# Substitutions in a minibinder designed against a DUF222 domain-containing protein

The target is a DUF222 domain-containing protein from Actinomycetes.

Target sequence: MEPSGLGPAGDVALLAHMLRADRADVASYARVLTGTLAGALPEGMVEVEQRRGLADRMAGREGRAVALVVHGLDRELELREGARGMVEAQVRQVVRGVVISRKAVGIDEWLHALAEDLARIAARDAAARAALERFLGT

Starting binder sequence: SDELVKRYFEEEIREAKRLAKEYRKKAKESGNSLPYSEKAFVYALRKEVYKEKYKEFLKKIANA

Co-folded model of the target and the binder:
């Protein structure tokens, strides 16, 4: 008998829906980084890769963000939609425009790397510092 | 059901906001180094990302 309604069947359906809702969504990260946080990020620091399907082209839409790269101080911080719809995070070390190493990281490590680079920028740029303070709610 | 998913997003956003505020306060009170400020940023960003995901979910169910 297929479970339905209350109990374990409801829990399984909720979990499956939550996993789908929590699936990789580079677009959500891109919207925050290019919107709410835009003032804290130097122009050109965030690059977003879009994918436009036929339906998007017919509707005139921008498509869906499938990757983004944050050009940090000495590194690039990439988020990319993976094969299973999971967000894949990578930190790339860059010297004189050349990527010299790559490391796959967890999303938490990626976020902390971003915070480090933003803190360094804010230490040297009063406008960026003010925007970051506004983002944090002060 | 859609209502359960709405509650999931609302709870995640509320918790991220609470943690962001908590670490922001710790950073201010202690004259604190980057660790507390970084955690405050991470949770603030998590809050905003989940808000964007919630908006997308709401659009999907409105168009169903």
């Amino acid at each position: 008998m297929e479970p339905s309604g209350l109990g374990p069947a409801g829990d399984v359906a909720l979990l499956a829906h939550m996993l789908r809702a929590d699936r990789a969504d580079v677009a959500s990260y891109a919207r925050v980084l290019t919107g709410t946080l835009a003032g804290a990020l130097p122009e050109g620091m965030v690059e977003v890769e879009q994918r436009r399907g036929l339906a998007d082209r017919m509707a005139g839409r921008e498509g869906r963000a499938v990757a983004l790269v944050v050009h940090g101080l000495d590194r690039e911080l990439e988020l990319r939609e993976g094969a299973r719809g999971m967000v894949e995070a990578q930190v790339r070390q860059v010297v004189r425009g050349v990527v010299i190493s790559r490391k796959a990281v967890g999303i938490d490590e990626w976020l902390h790397a971003l915070a480090e680079d933003l803190a360094r920028i804010a230490a040297r740029d009063a406008a960026a510092r003010a925007a970051l303070e506004r983002f944090l709610g002060t | 059901s859609d209502e359960l998913v709405k509650r999931y997003f609302e709870e995640e956003i509320r918790e991220a906001k609470r943690l962001a505020k908590e670490y922001r306060k710790k950073a201010k009170e202690s004259g604190n180094s980057l660790p507390y400020s970084e955690k405050a940023f991470v949770y603030a960003l998590r809050k905003e990302v989940y808000k964007e995901k919630y908006k997308e979910f709401l659009k999907k169910i409105a168009n169903a």

All structures and binding effects here are model predictions, and experiments could show otherwise.

## 1. L45M+E56Q

L45M+E56Q, in the binder's second helix, is predicted to boost binding over the starting sequence and becomes the working design. M45 keeps leucine's contacts with target V32, L111 and F135 and also reaches Y29. Binder Q56 rests against target R31, whereas E56 has no lasting partner. The longer, flexible methionine may fit this hydrophobic patch better, although either substitution could account for the gain.

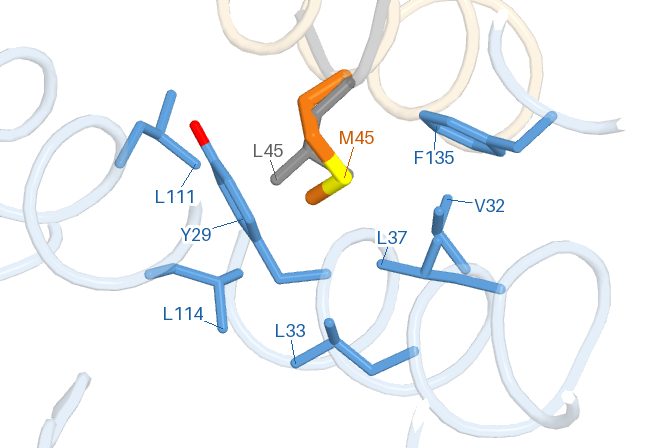
L45M beside target Y29, V32, L111 and F135, with the old side chain in gray, the new one in orange and target residues in blue. Each close-up shows one of several predicted models, with close polar atoms joined by dashes; the text counts only contacts that most of the models share.

## 2. S1L+E52L

With S1L+E52L, computed binding goes down, and the working design stays as it is. At the binder's N-terminus, a grazing contact with target H17 grows into packing against A13, L14 and H17. Binder L52 meets target S28 and R31 as glutamate does, but binder Q56 loses R31. Placing a hydrocarbon where an acid faces serine and arginine plausibly outweighs the added terminal packing.

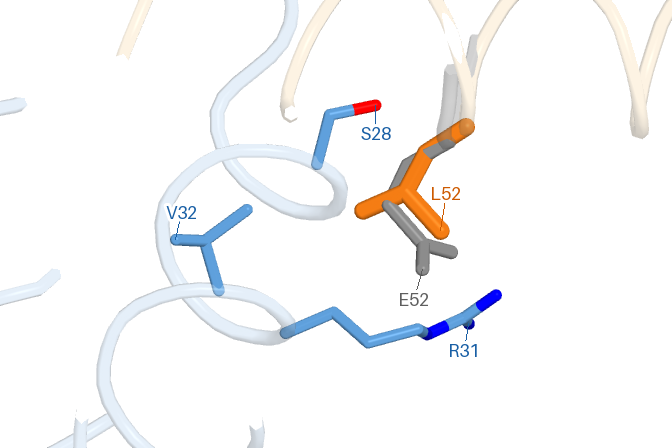
E52L with target S28, R31 and V32.

## 3. M45Q+E48D+Y50H

M45Q+E48D+Y50H is computed to be strongly unfavorable and is dropped. No reliable bound arrangement emerges, so only the old contacts offer clues. Binder M45 and E48 both lie against target V32 and F135, while binder Y50 only brushes target D22. A polar amide in the hydrophobic patch and a shorter side chain next to it are the likelier causes.

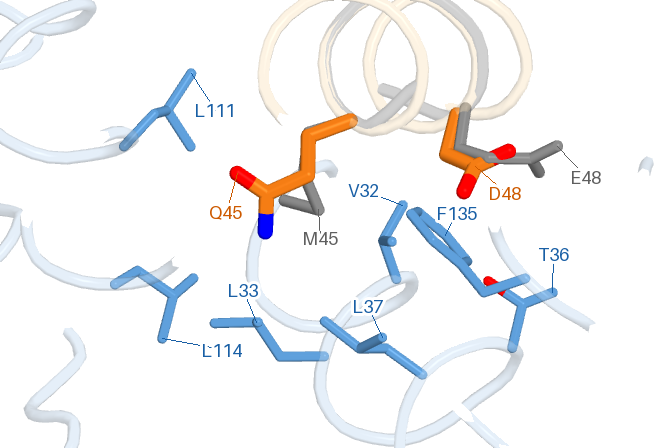
M45Q+E48D laid onto the working design's pose, near target V32, T36, L111 and F135.

## 4. E52I+F57Q

E52I+F57Q is expected to hurt binding and is not kept. The binder adopts a different pose, in which position 52 leaves target S28 and R31 for H112, A115 and E116. Binder position 57 has no persistent contact as either residue. Because the whole arrangement changes, the loss cannot be traced to one local interaction.

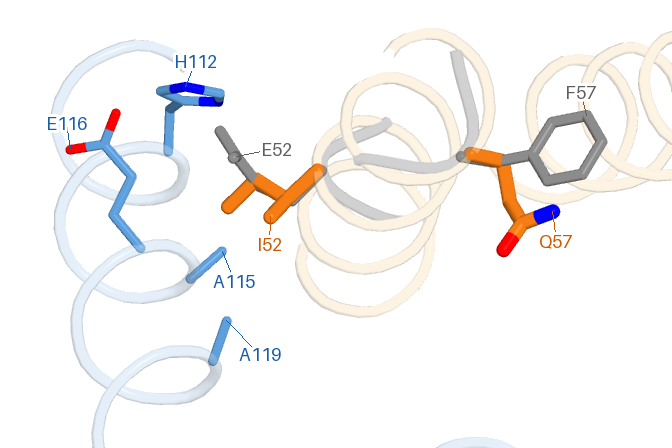
E52I+F57Q with the old binder laid onto the new pose, near target H112, A115, E116 and A119.

## 5. K17L+M45W+E48R

Computed binding goes down sharply with K17L+M45W+E48R, and the candidate is discarded. It cannot be placed on the target with confidence. Binder K17 lies away from the interface, which points to the other substitutions. Tryptophan may be too bulky for the space among target Y29, V32, L111 and F135, while arginine reverses the charge of a side chain lying on target V32 and F135.

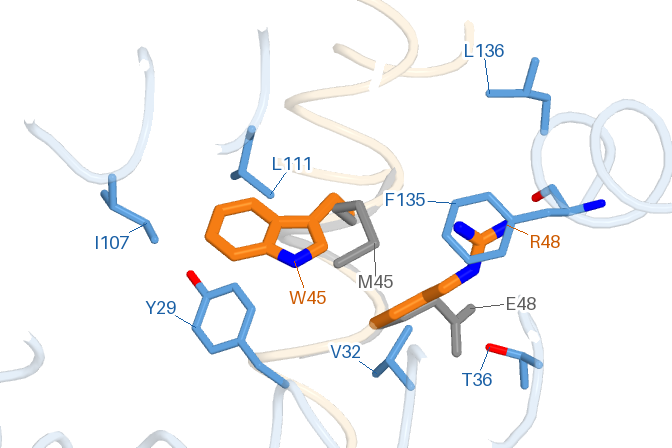
M45W+E48R superimposed on the working design's pose, with target Y29, V32, L111 and F135.

## 6. F9Y+F57Y

F9Y+F57Y is computed to be favorable, and both substitutions enter the working design. Each adds a hydroxyl to an aromatic ring. In the binder's first helix, Y9 keeps phenylalanine's contact with target A21. In the second, Y57 gains packing against target H17. Tyrosine may suit this partly polar region, but the share of each substitution is unresolved.

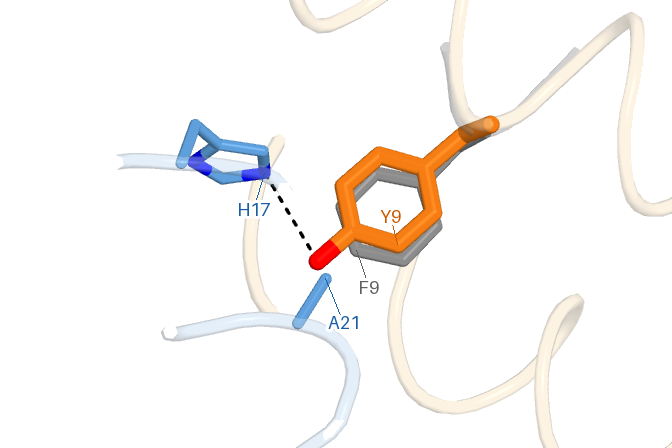
F9Y next to target H17 and A21.

## 7. A44P+E48M

A44P+E48M is predicted to diminish binding and is set aside. Both positions keep their partners, with P44 adding target L136 and M48 adding target T36. Binder K53 also forms salt bridges with target D22 and D25. However, binder E38 loses a hydrogen bond to target H112, and binder F41 trades target L132 for L111. Proline lacks the backbone NH that a helix relies on, so distortion of the second helix may cost more than the new contacts return.

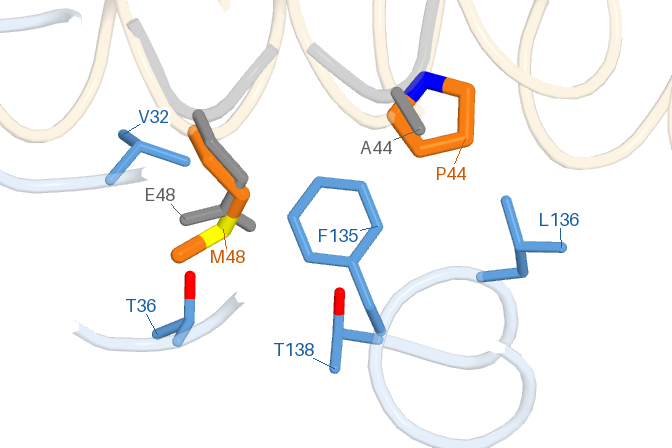
A44P+E48M with target V32, T36, F135 and L136.

## 8. F41A+M45Q

F41A+M45Q is expected to hurt binding severely and is not carried forward. The candidate has no dependable pose. In the working design, F41 nestles among target L37, L114, A115, L118, L132, F135 and L136, with binder M45 one helical turn away. Removing the ring while making its neighbor polar probably dismantles the hydrophobic center of the interface.

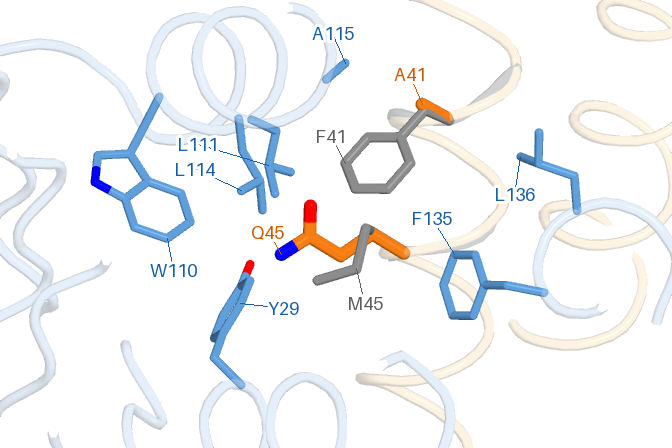
F41A+M45Q placed on the working design's pose, among target Y29, L111, L114, A115, F135 and L136.

## 9. L4A+K39L+E52D

Computed binding goes up with L4A+K39L+E52D, which becomes the working design. D52 retains glutamate's packing and adds a hydrogen bond to target S28 and a salt bridge with target R31. Binder L39 settles against target H112, which lysine only skims, and binder K53 gains a salt bridge with target D25.

The binder's first helix gives up some contact: A4 loses target L6 and most of its contact with L14, binder Y8 and Y9 leave target A21, and Y8 loses its hydrogen bond to target D22. The shorter acid at position 52 seems to place its carboxylate better, though the other substitutions may contribute.

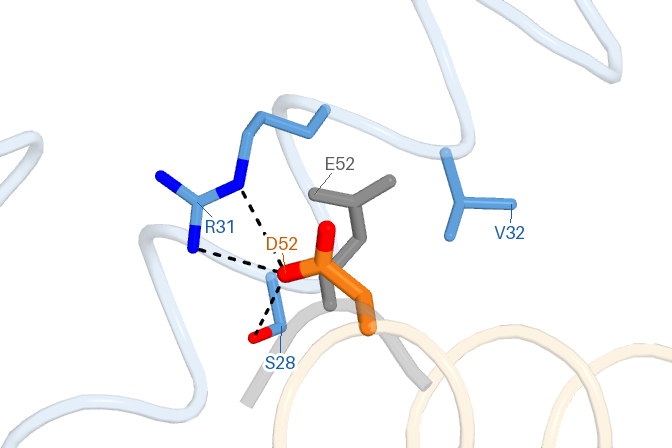
E52D facing target S28, R31 and V32.

## 10. E22Y+M45F+K53Q

E22Y+M45F+K53Q leaves computed binding about level, so the working design is retained. F45 keeps all of methionine's partners and extends to target L33, L37 and L114. Binder Q53 replaces the salt bridge to target D25 with a hydrogen bond, and binder position 22 stays off the interface. Added packing may offset the lost charge pair, or both changes may matter little.

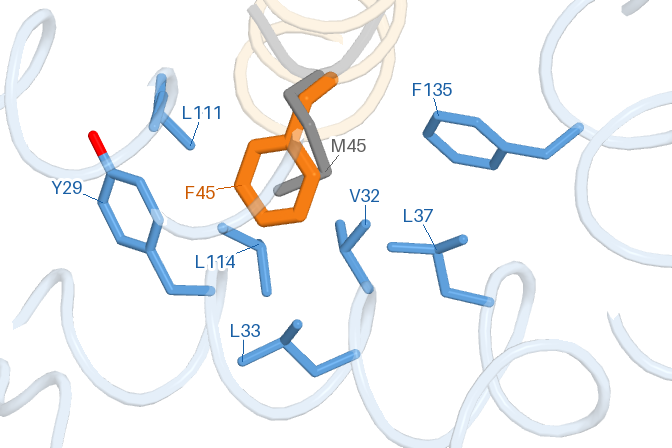
M45F among target Y29, V32, L33, L37, L111, L114 and F135.

## 11. Y9F+E48D+D52N

Y9F+E48D+D52N is computed to be unfavorable and is rejected. F9 loses tyrosine's hydrogen bond and packing with target H17, and the shorter D48 no longer reaches target F135. Binder N52 stays against target S28 and R31 but forms neither the hydrogen bond nor the salt bridge. Asparagine is close to aspartate in size, which suggests a role for the charge, although all three positions lose interactions.

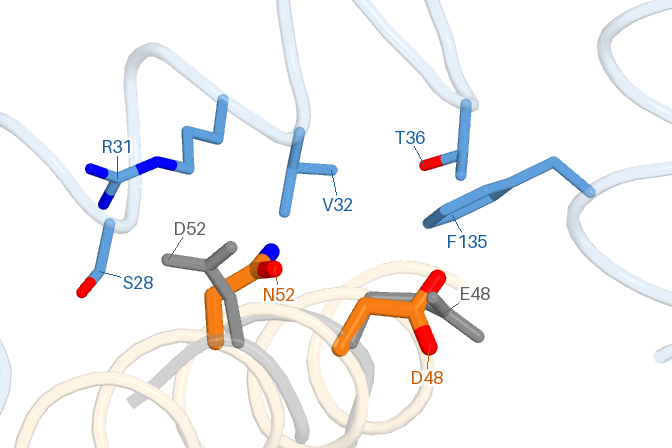
E48D+D52N with target S28, R31, V32 and F135.

## 12. V5T+M45F+K53Q

V5T+M45F+K53Q is predicted to be roughly neutral and is not adopted. F45 again reaches further across the hydrophobic patch, and Q53 again gives up the salt bridge to target D25. Binder R46 gains one with target D108, while binder positions 5, 9 and 57 all disengage from target H17. Phenylalanine appears acceptable at position 45, but its own effect remains entangled with that of K53Q.

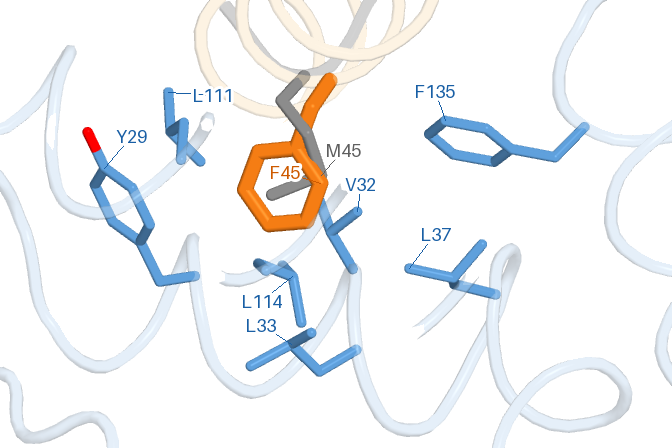
M45F in this candidate, surrounded by target Y29, L33, L37, L111, L114 and F135.

## 13. V5T+K17R

Computed binding holds steady with V5T+K17R, and the working design is unchanged. T5 keeps valine's packing against target H17 and adds a hydrogen bond to it, while binder Y9 loses its hold on that histidine. Binder Y8 picks up target A21 and D22, and binder position 17 remains without a partner. The first helix seems to exchange one set of contacts for another of similar value.

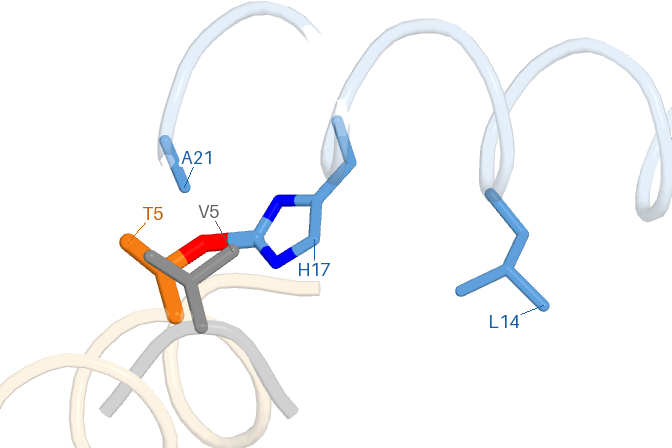
V5T near target L14, H17 and A21.

## 14. V5T+Y57F

V5T+Y57F is expected neither to help nor to hurt, and is not kept. T5 again hydrogen-bonds to target H17, as binder Y9 moves to target A21 and bonds to its backbone. F57 lacks tyrosine's contact with target H17. That contact therefore looks dispensable, at least with threonine at binder position 5.

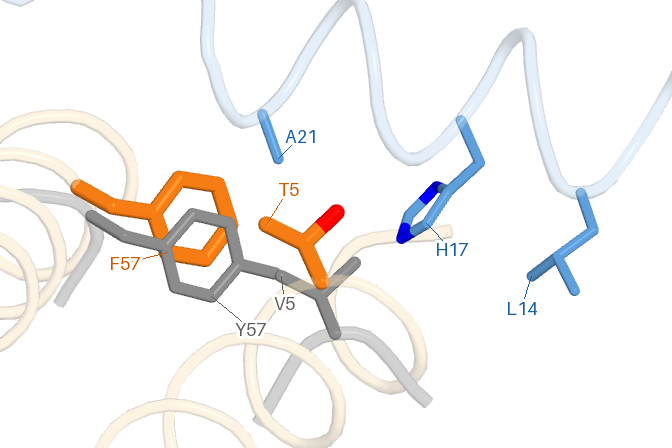
V5T+Y57F with target L14, H17 and A21.

## 15. E38I+M45L

E38I+M45L is predicted to diminish binding, so the working design stands. I38 removes a negative charge near target E116 but also forfeits the hydrogen bond to target H112, and binder L39 and V42 lose that histidine too. L45 falls short of target Y29, and binder F41 loses target L136. The result agrees with candidate 1 in suggesting that methionine's reach is useful, although neither comparison isolates it.

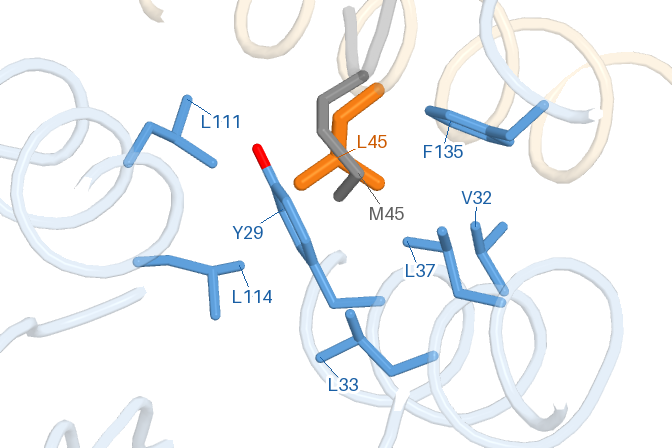
M45L beside target Y29, V32, L111 and F135.

## 16. E11K+R24M+D52E

With E11K+R24M+D52E, computed binding goes down, and the candidate is dropped. Binder position 11 makes no sustained contact, and position 24 touches target L136 as either residue. The clearest change is at E52, which still lies against target S28 and R31 but loses the hydrogen bond and salt bridge. Mirroring candidate 9, this suggests that the acid's length matters as well as its charge.

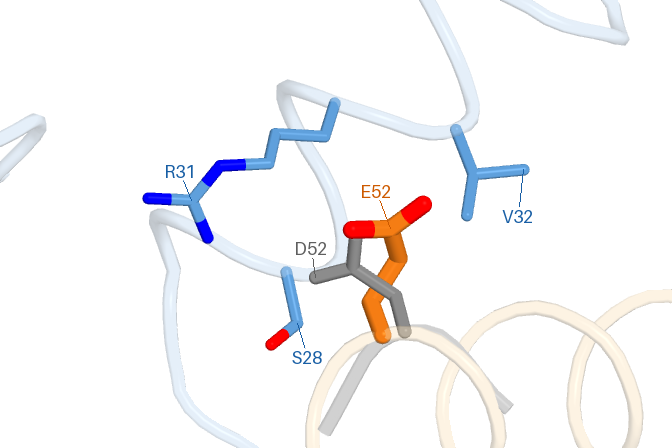
D52E opposite target S28, R31 and V32.

## 17. V5H+K53V

V5H+K53V makes little difference to computed binding and is not taken up. The pose shifts, with H5 leaving target H17 and only grazing R23. Binder V53 meets target A24 in place of A21 and D25. The salt bridge to D25 disappears, but binder R46 forms one with target D108 and binder V49 gains target V32, which may compensate.

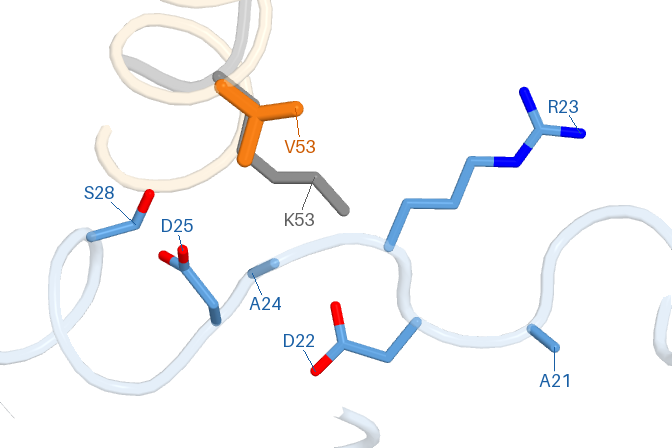
K53V near target A21, A24, D25 and S28.

## 18. A44W+D52W

A44W+D52W is computed to be highly unfavorable and is discarded. W44 spreads over target T36, L37, F135 and L136 and hydrogen-bonds to the F135 backbone. At the same time, binder F41 loses target L132, F135 and L136, and W52 lacks aspartate's polar bonds to target S28 and R31. The large ring at position 44 probably gains its contacts at the expense of F41, compounding the loss at position 52.

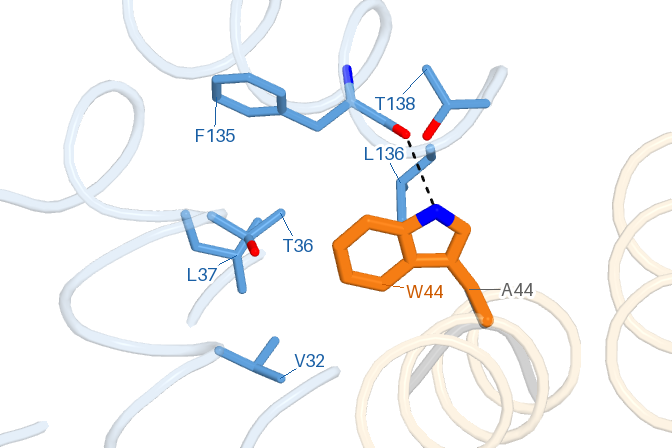
A44W with target T36, L37, F135 and L136.

## 19. A4L+E38Q

A4L+E38Q is predicted to leave binding essentially unchanged, and the working design is kept. L4 reaches target L6, where alanine only brushes target L14. Binder Q38 preserves the hydrogen bond to target H112 while removing the like charge near E116, and binder K47 gains hydrogen bonding to target T138. The contacts do not explain why these apparent gains bring no predicted benefit.

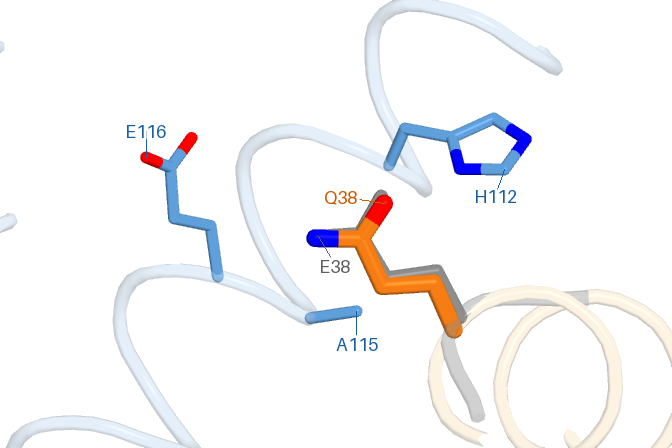
E38Q beside target H112, A115 and E116.

## Final design and target preferences

The best design overall is candidate 9, which carries L4A+F9Y+K39L+L45M+E52D+E56Q+F57Y. Its predicted binding is far better than that of the starting sequence, and its interface is modelled with confidence.

Final binder sequence: SDEAVKRYYEEEIREAKRLAKEYRKKAKESGNSLPYSELAFVYAMRKEVYKDKYKQYLKKIANA

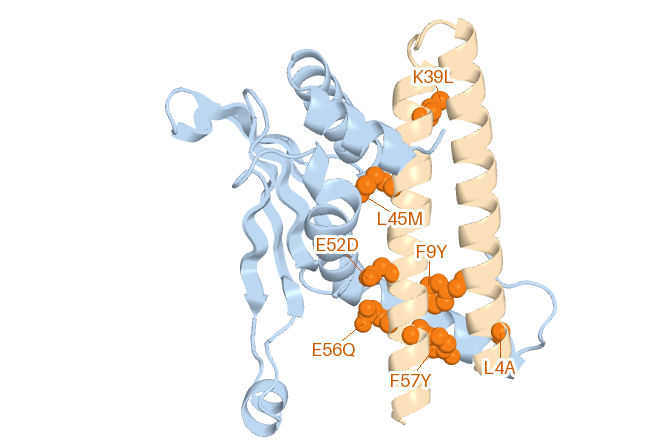
The final complex, with the target in pale blue, the binder in pale orange and side chains that differ from the start as orange spheres.

The predictions favor a binder whose second helix presents a hydrophobic center flanked by polar contacts, though each positional preference is inferred from combined substitutions. At the center, they favor an aromatic F41 among target L37, L114, L118, L132 and F135, with binder V42 on target L111 and H112 and binder V49 on target Y29. Binder position 45 is best served by a nonpolar side chain that reaches Y29, either methionine or apparently phenylalanine. A small alanine at position 44 and a glutamate at 48 complete the packing around target F135.

On one flank, the predictions favor aspartate at binder position 52, with the length and charge to engage target S28 and R31. On the other, they favor glutamate or glutamine at binder position 38, hydrogen-bonded to target H112, with binder L39 packed alongside. Binder positions 4, 5, 53 and 57 appear more permissive.

Substitutions to avoid are those that accompany weaker predicted binding: alanine at 41; proline or tryptophan at 44; glutamine, tryptophan or a return to leucine at 45; aspartate, arginine or methionine at 48; and neutral or longer side chains at 52. Extra contacts tend not to pay in these models when they disturb the packing of F41 or the polar bonds of D52.